A tyrosine on an exposed strand is the most distinctive feature of this site. It offers a broad aromatic face and a polar hydroxyl, and it stands among greasy strand residues bordered by loops rich in charge. The target is a Holliday junction resolvase, an enzyme that cuts four-way DNA junctions. The binder is a 91-residue helical miniprotein.

Target sequence: MSSRKGYRSELEAVHEYEKRGWTVYKPQKTSKFGTQDIFGMFDLIALSPDGSEIHFVQVKSNSTHGFLKKLKDWREKHKVKKVEWRLMVRLDARKHETKWRIYR

Starting binder sequence: SEEERELKRKRMRVIKALIKMAKIVLKRTKDPDIRRKLLELIKDLVRLYRAVKRGKLPSVEAFVEALGELMERLLDIVAEDQRRRRRRRRR

The two are predicted to dock like this:
Amino acid sequence: MSSRKGYRSELEAVHEYEKRGWTVYKPQKTSKFGTQDIFGMFDLIALSPDGSEIHFVQVKSNSTHGFLKKLKDWREKHKVKKVEWRLMVRLDARKHETKWRIYR
Amino acid sequence: SEEERELKRKRMRVIKALIKMAKIVLKRTKDPDIRRKLLELIKDLVRLYRAVKRGKLPSVEAFVEALGELMERLLDIVAEDQRRRRRRRRR
Repeated sequence: MSSRKGYRSELEAVHEYEKRGWTVYKPQKTSKFGTQDIFGMFDLIALSPDGSEIHFVQVKSNSTHGFLKKLKDWREKHKVKKVEWRLMVRLDARKHETKWRIYR
Repeated sequence: SEEERELKRKRMRVIKALIKMAKIVLKRTKDPDIRRKLLELIKDLVRLYRAVKRGKLPSVEAFVEALGELMERLLDIVAEDQRRRRRRRRR
């Protein structure tokens, strides 16, 4: 799997949020100086249109790639009202009816 | 140390991300009360950014708590703006 598939999955996650009216911030990446993940862990922030919640989202393709333990440890240490720390895994549409598996 | 500089950068980037989100919300509203609250929030976010840049870092726990309070303020402002928009459109 190339890094371009991971980037497409991130953009599809952005689209998923935006078509539901969420405000999304995704840091731009440059190859030489690299844009760091948010908190060193997340690819994007999404703000709900009704002001009920903010999501910090890591996006992966096909599997969790071992991120679940890191996410669990993070959530235990950083409980914030109305904030969800989530992992979204993009699934192969030819093999699965659901496009996303979401861990929160 | 290098670890301290990296932590500082991570904190600055998160604060900057929230400032950018608040500015997007600000561009989408004309309600003067909502705009004033957003500008006050942005001012507080910028103050936090500058404190972190100058190396006046609270503990990780204090930083996350401060950031959490500012995020809750943003959400409350957005929720109020949404309620006011719905009432104006139902007339």

The tyrosine is target Tyr25. In the starting model, binder helix 1 lies over it and its neighbors Thr23, Ile45 and Leu47, while helix 3 covers Leu47, Ile54, Phe56 and Val83 and reaches the loop residues Gly51, Lys81 and Lys82. Structures and binding effects alike are computed, and however plausible they look, nothing here has been measured.

## Variant 1: Val78Leu

Position 78 is on binder helix 3, and the predicted effect of this replacement is negative. The original valine rests against target Gly51. The leucine has no dependable modelled position, so its contacts cannot be read. Its extra bulk may be hard to fit beside the loop. The starting design remains the running best.

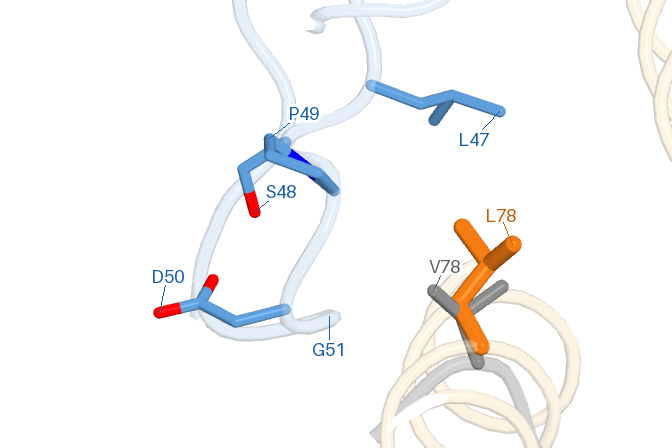
Binder Val78Leu near target Leu47, Ser48, Pro49, Asp50 and Gly51, with the old side chain gray, the new one orange and the target's residues blue. These views use one predicted model apiece and draw its polar contacts as dashes; the text counts only contacts that most of the models share.

## Variant 2: Leu75Ile

For this replacement on helix 3, the predicted effect is strongly negative. Leu75 touches target Leu47, Gly51, Glu53, Ile54 and Lys82, making it one of the binder's most connected residues. Isoleucine is equally greasy and the same size, but branches closer to the backbone, so shape probably matters here. Its own placement is too uncertain to show which contacts survive. The running best is unchanged.

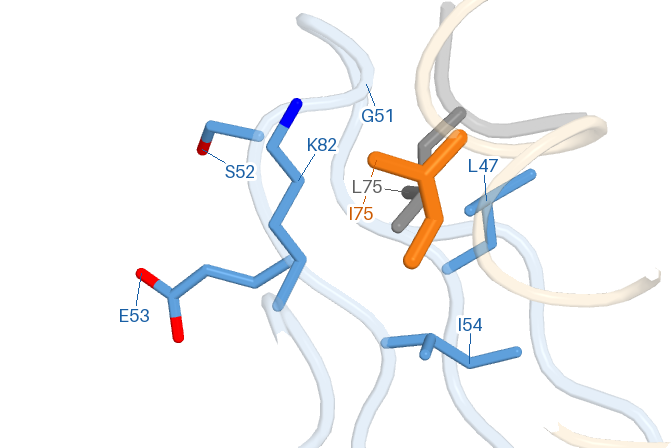
Binder Leu75Ile with target Leu47, Gly51, Ser52, Glu53, Ile54 and Lys82.

## Variant 3: Leu75His

At the same position, histidine also has a strongly negative predicted effect. The leucine it replaces fills a mostly greasy spot around target Leu47 and Ile54. Histidine is more polar, which likely suits those neighbors poorly, though the model does not settle on a place for it. The starting design is kept again.

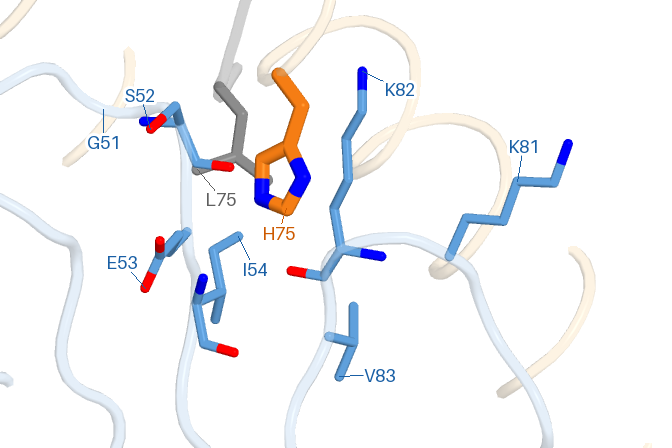
Binder Leu75His with target Gly51, Ser52, Glu53, Ile54, Lys81, Lys82 and Val83.

## Variant 4: Lys20Asn

Position 20 is on helix 1, facing target Tyr25, and here the predicted effect is positive. The lysine only lies against the tyrosine. The asparagine keeps that contact and adds a hydrogen bond to it. A short, polar, uncharged side chain seems a good match for an aromatic residue that also carries a hydroxyl. Lys20Asn joins the running best.

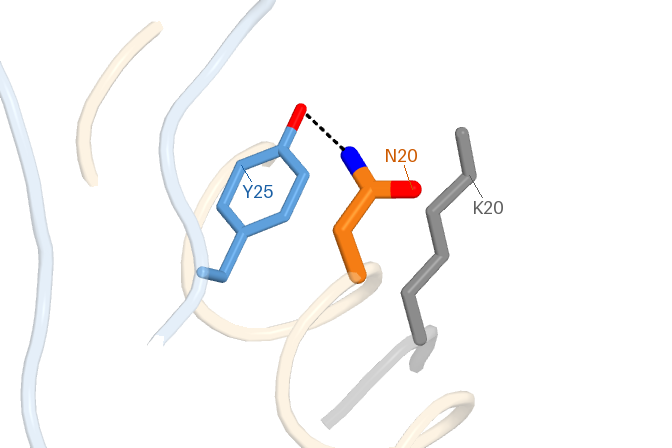
Binder Lys20Asn beside target Tyr25.

## Variant 5: Arg28Lys

Farther along helix 1, this replacement exchanges one positive residue for another, and its predicted effect is positive. Both side chains hydrogen-bond to target Thr23, so the local contact does not explain the gain. Elsewhere, binder Glu72 now forms a salt bridge with target Lys81, but whether that follows from the replacement is unclear. Arg28Lys is carried forward.

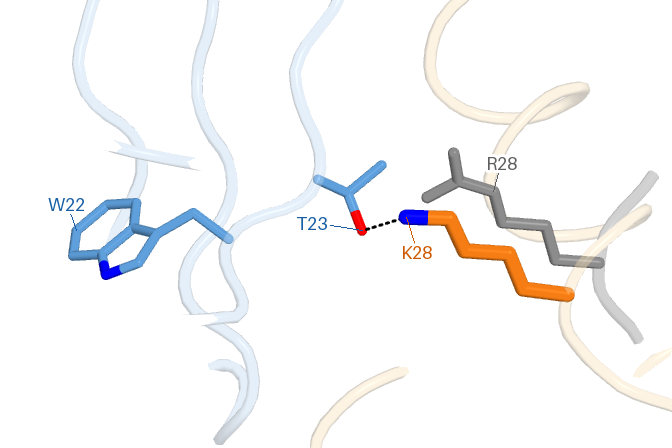
Binder Arg28Lys with target Trp22 and Thr23.

## Variant 6: Ile24Leu

Position 24 lies on helix 1 between the two sites just described, and the predicted effect is positive. Isoleucine and leucine both touch target Thr23 and Tyr25. Meanwhile, binder Leu75 loses its contact with target Leu47, so the contacts give no clear reason for the improvement. They do show that leucine keeps the greasy cover over this part of the strand. The running best now has Leu24.

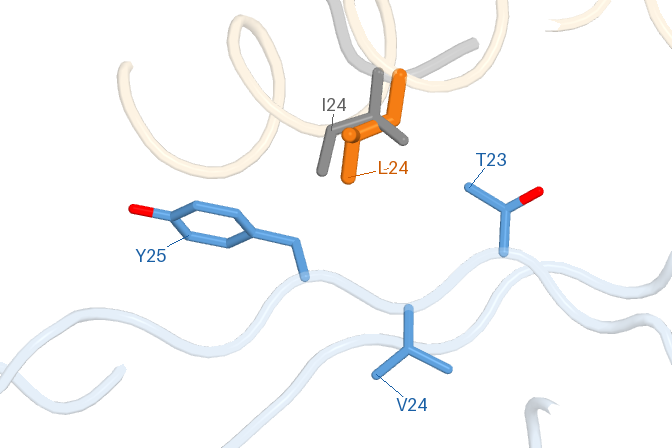
Binder Ile24Leu with target Thr23, Val24 and Tyr25.

## Variant 7: Glu72Asp

This replacement on helix 3 keeps the negative charge but shortens the side chain, and the predicted effect is strongly negative. Glu72 pairs with target Lys81, whereas Asp72 pairs with the neighboring Lys82. A salt bridge is therefore still present, which suggests that reach matters as well as charge. Glutamate stays in the running best.

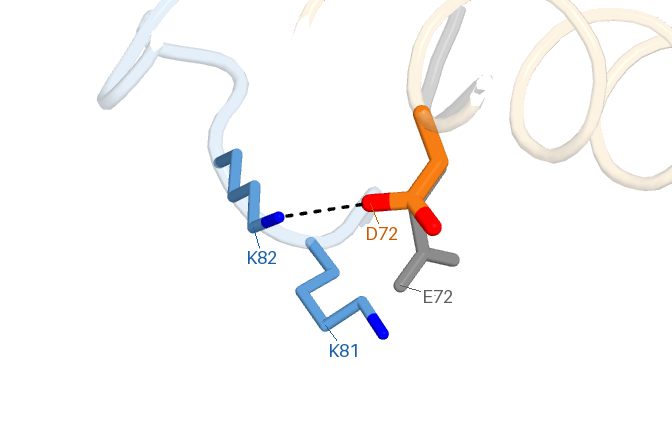
Binder Glu72Asp with target Lys81 and Lys82.

## Variant 8: Val60Thr/Glu72Phe/Ala79Tyr

All three replacements are on helix 3, and together their predicted effect is strongly negative. Val60 touches target His78, a contact that Thr60 does not reliably keep. Phe72 lies against Lys81 and Lys82 but gives up the salt bridge to Lys81, and binder Asp76 also loses its salt bridge with Lys82. Position 79 stays at the fringe, near Asp50 and Gly51, with either residue. Lost charge pairing may contribute, but the three changes cannot be separated. None is kept.

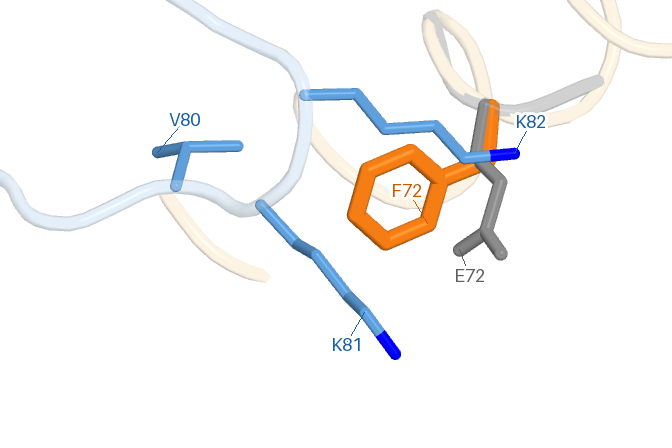
Binder Glu72Phe, one of three replacements in this variant, with target Val80, Lys81 and Lys82.

## Variant 9: Val14Ala/Leu67Tyr/Leu75Trp

This variant alters helix 1 at position 14 and helix 3 at positions 67 and 75, and its predicted effect is strongly negative. Val14 covers target Ile38 and Phe39, Leu67 also meets Phe39, and Leu75 sits among Gly51, Glu53, Ile54 and Lys82. None of the new side chains has a dependable modelled position. Tryptophan is much larger than leucine and may be too big for its site, but the blame cannot be assigned to one replacement. The running best stands.

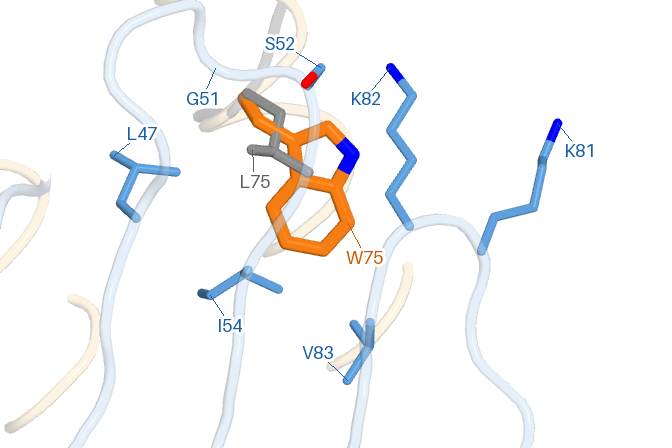
Binder Leu75Trp, one of three replacements in this variant, with target Leu47, Gly51, Ser52, Ile54, Lys81, Lys82 and Val83.

## Variant 10: Met21Leu

Position 21 is at the heart of helix 1's contact with the strands, and the predicted effect is neutral. Methionine touches target Thr23, Val24, Tyr25, Ile45 and Leu47; leucine keeps all of these except Val24. Both are greasy and of similar size, which fits the small change in contacts. The running best retains Met21 for now.

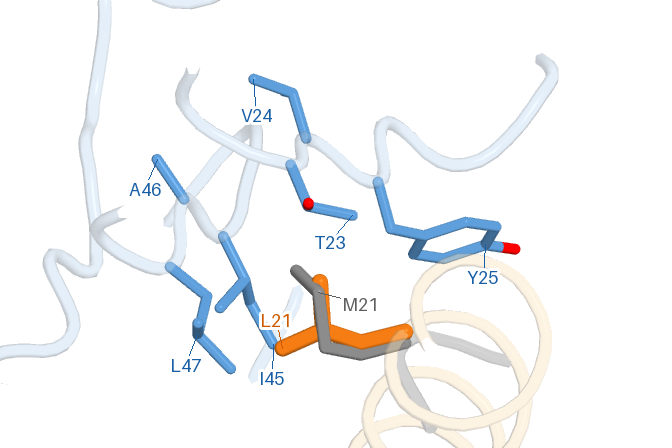
Binder Met21Leu with target Thr23, Val24, Tyr25, Ile45, Ala46 and Leu47.

## Variant 11: Val14Thr/Met21Leu/Val78Thr

Two replacements on helix 1 and one on helix 3 give a combined predicted effect that is positive. Thr14 gives up Ile38 but stays against target Phe39 and hydrogen-bonds to its backbone. Leu21 again covers Thr23, Tyr25, Ile45 and Leu47, while Thr78 keeps Gly51 and drops Leu47. Binder Leu18, Val64 and Leu75 gain contacts with Ile45, Trp74 and Leu47 respectively, though Asp76 loses its salt bridge with Lys82. Since Met21Leu is neutral alone, the threonines or the combination may account for the gain; the trial cannot say which. All three join the running best.

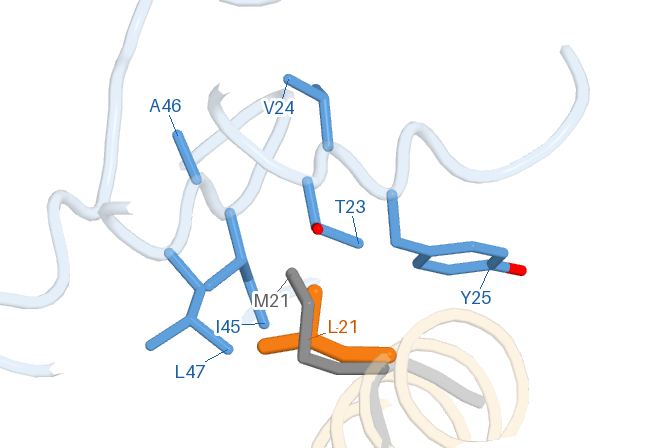
Binder Met21Leu, one of three replacements in this variant, with target Thr23, Val24, Tyr25, Ile45, Ala46 and Leu47.

## Variant 12: Arg13Gln

At this outer position of helix 1, the predicted effect is neutral. Arg13 lies against target Asp37, while Gln13 makes only marginal contact with Thr35, Gln36 and Asp37. The opposite charges of arginine and aspartate look favorable, yet losing that match appears to cost little. Thr78 picks up a contact with Leu47. Arg13 stays.

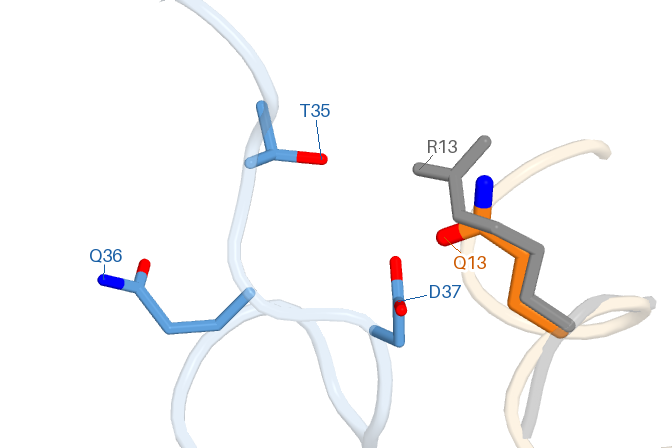
Binder Arg13Gln with target Thr35, Gln36 and Asp37.

## Variant 13: Met71Tyr

Helix 3 presents this residue to a greasy patch of the target, and the predicted effect of the replacement is strongly negative. Met71 touches Ile54, Phe56 and Val83, but Tyr71 loses Val83. Binder Leu18 also loses Ile45. A bulky, rigid ring with a polar hydroxyl is probably a poorer fit here than flexible methionine. The running best keeps Met71.

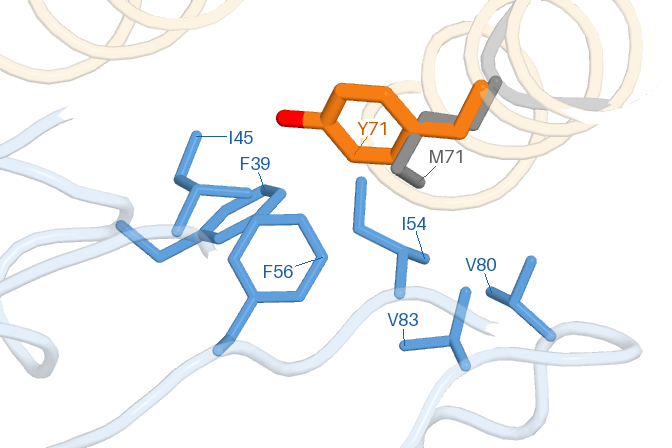
Binder Met71Tyr with target Phe39, Ile45, Ile54, Phe56, Val80 and Val83.

## Variant 14: Ala17Trp

This replacement puts the largest natural side chain in place of one of the smallest on helix 1, and the predicted effect is strongly negative. Ala17 sits against target Tyr25 and Ile38. Trp17 keeps Tyr25 and reaches Pro27 but loses Ile38. On helix 3, Val60 loses His78, and Phe63 and Val64 both lose Phe39. The added bulk may disturb the fit between the proteins. Ala17 is retained.

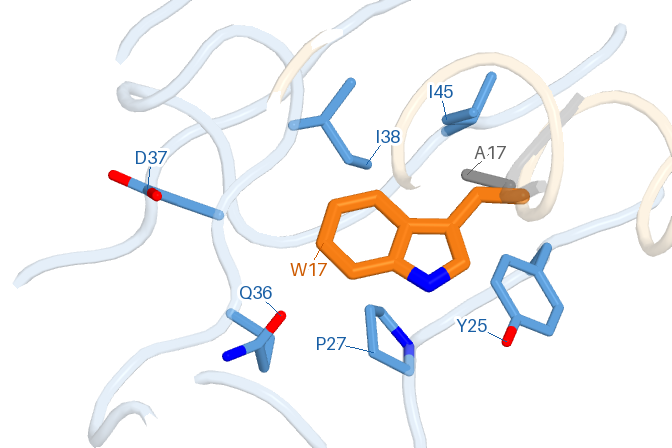
Binder Ala17Trp with target Tyr25, Pro27, Gln36, Asp37, Ile38 and Ile45.

## Variant 15: Leu75Phe

Back at position 75, phenylalanine has a strongly negative predicted effect. It still touches target Leu47, Ile54 and Lys82 but loses Gly51 and Glu53. Lys10 gains a contact with Gly40, far too little to offset the result. The side chain remains greasy, so the larger, flat ring is the likelier problem. Leu75 stays in the running best.

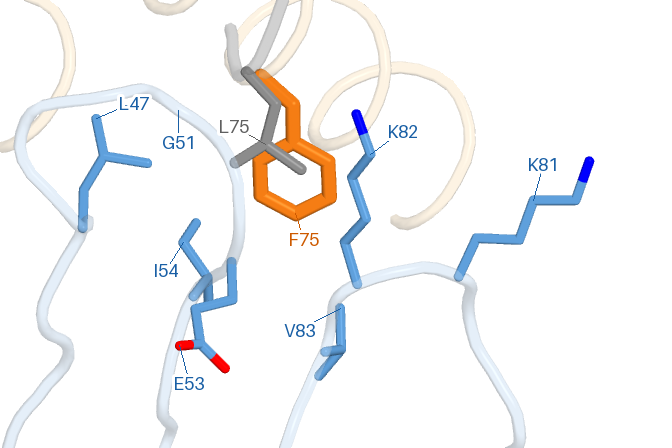
Binder Leu75Phe with target Leu47, Gly51, Glu53, Ile54, Lys81, Lys82 and Val83.

## Variant 16: Lys10Val

Near the start of helix 1, the predicted effect of this replacement is neutral. Lys10 makes only a marginal approach to target Asp37, whereas Val10 rests against Phe39. Thr78 gains Leu47 while Leu75 loses it. A greasy contact with the phenylalanine is reasonable chemistry, but it brings no clear predicted benefit. Lys10 remains.

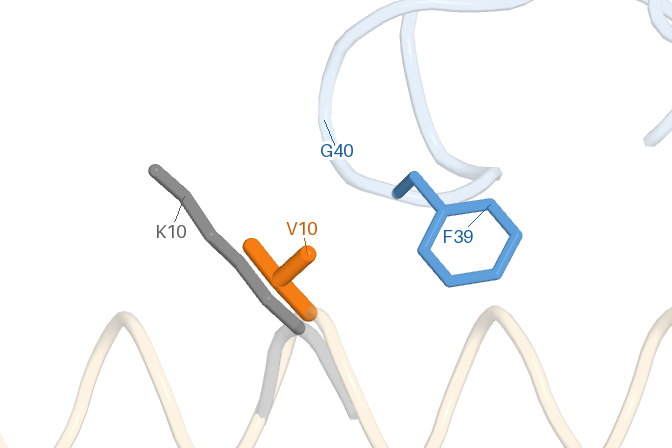
Binder Lys10Val with target Phe39 and Gly40.

## Variant 17: Glu72Tyr

Glu72, on helix 3, is only loosely near target Lys81 in the current model, yet the predicted effect of replacing it is strongly negative. Tyr72 lies against Val80 and Lys81 and hydrogen-bonds to the backbone of Lys81. Despite these added contacts, it removes a negative charge next to two lysines, a plausible reason for the loss. Val64 also loses Trp74. The running best is unchanged.

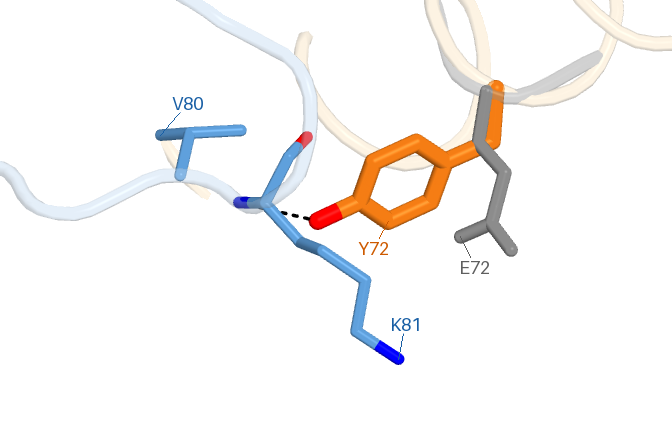
Binder Glu72Tyr with target Val80 and Lys81.

## The overall best

The best design carries Val14Thr, Lys20Asn, Met21Leu, Ile24Leu, Arg28Lys and Val78Thr. Relative to the starting design, its predicted effect is strongly positive.

Final binder sequence: SEEERELKRKRMRTIKALINLAKLVLKKTKDPDIRRKLLELIKDLVRLYRAVKRGKLPSVEAFVEALGELMERLLDITAEDQRRRRRRRRR

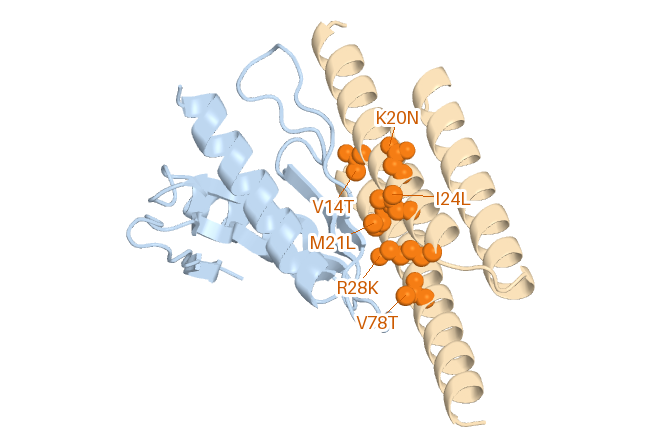
The whole final complex, with the target pale blue, the binder pale orange and the side chains that differ from the start shown as orange spheres.

## What this target wants from a binder

The predictions favor two helices that cover the strands with closely fitted, mostly greasy side chains. On helix 1, leucine at 21 and 24 covers Thr23 and Tyr25, though methionine does about as well at 21. Small Ala17 leaves room beside Tyr25, where tryptophan is disfavored. Asparagine at 20 adds polar contact with the tyrosine, and lysine at 28 keeps the hydrogen bond to Thr23.

On helix 3, Leu75 is the most exacting position: isoleucine, histidine and phenylalanine are each strongly disfavored alone, as is tryptophan within a combination. Met71 suits the patch around Ile54, Phe56 and Val83 better than tyrosine. Glutamate is favored at 72, near Lys81 and Lys82; shortening it or replacing it with an aromatic residue goes with a strong predicted loss, although the phenylalanine result comes from a combination.

Threonine at 14 and 78 is promising but tested only jointly, while leucine at 78 is disfavored. Positions 10 and 13, at the edge, tolerate the changes tried. Above all, the predictions advise against judging a replacement by added size or contacts alone: here, fit and charge appear to matter more.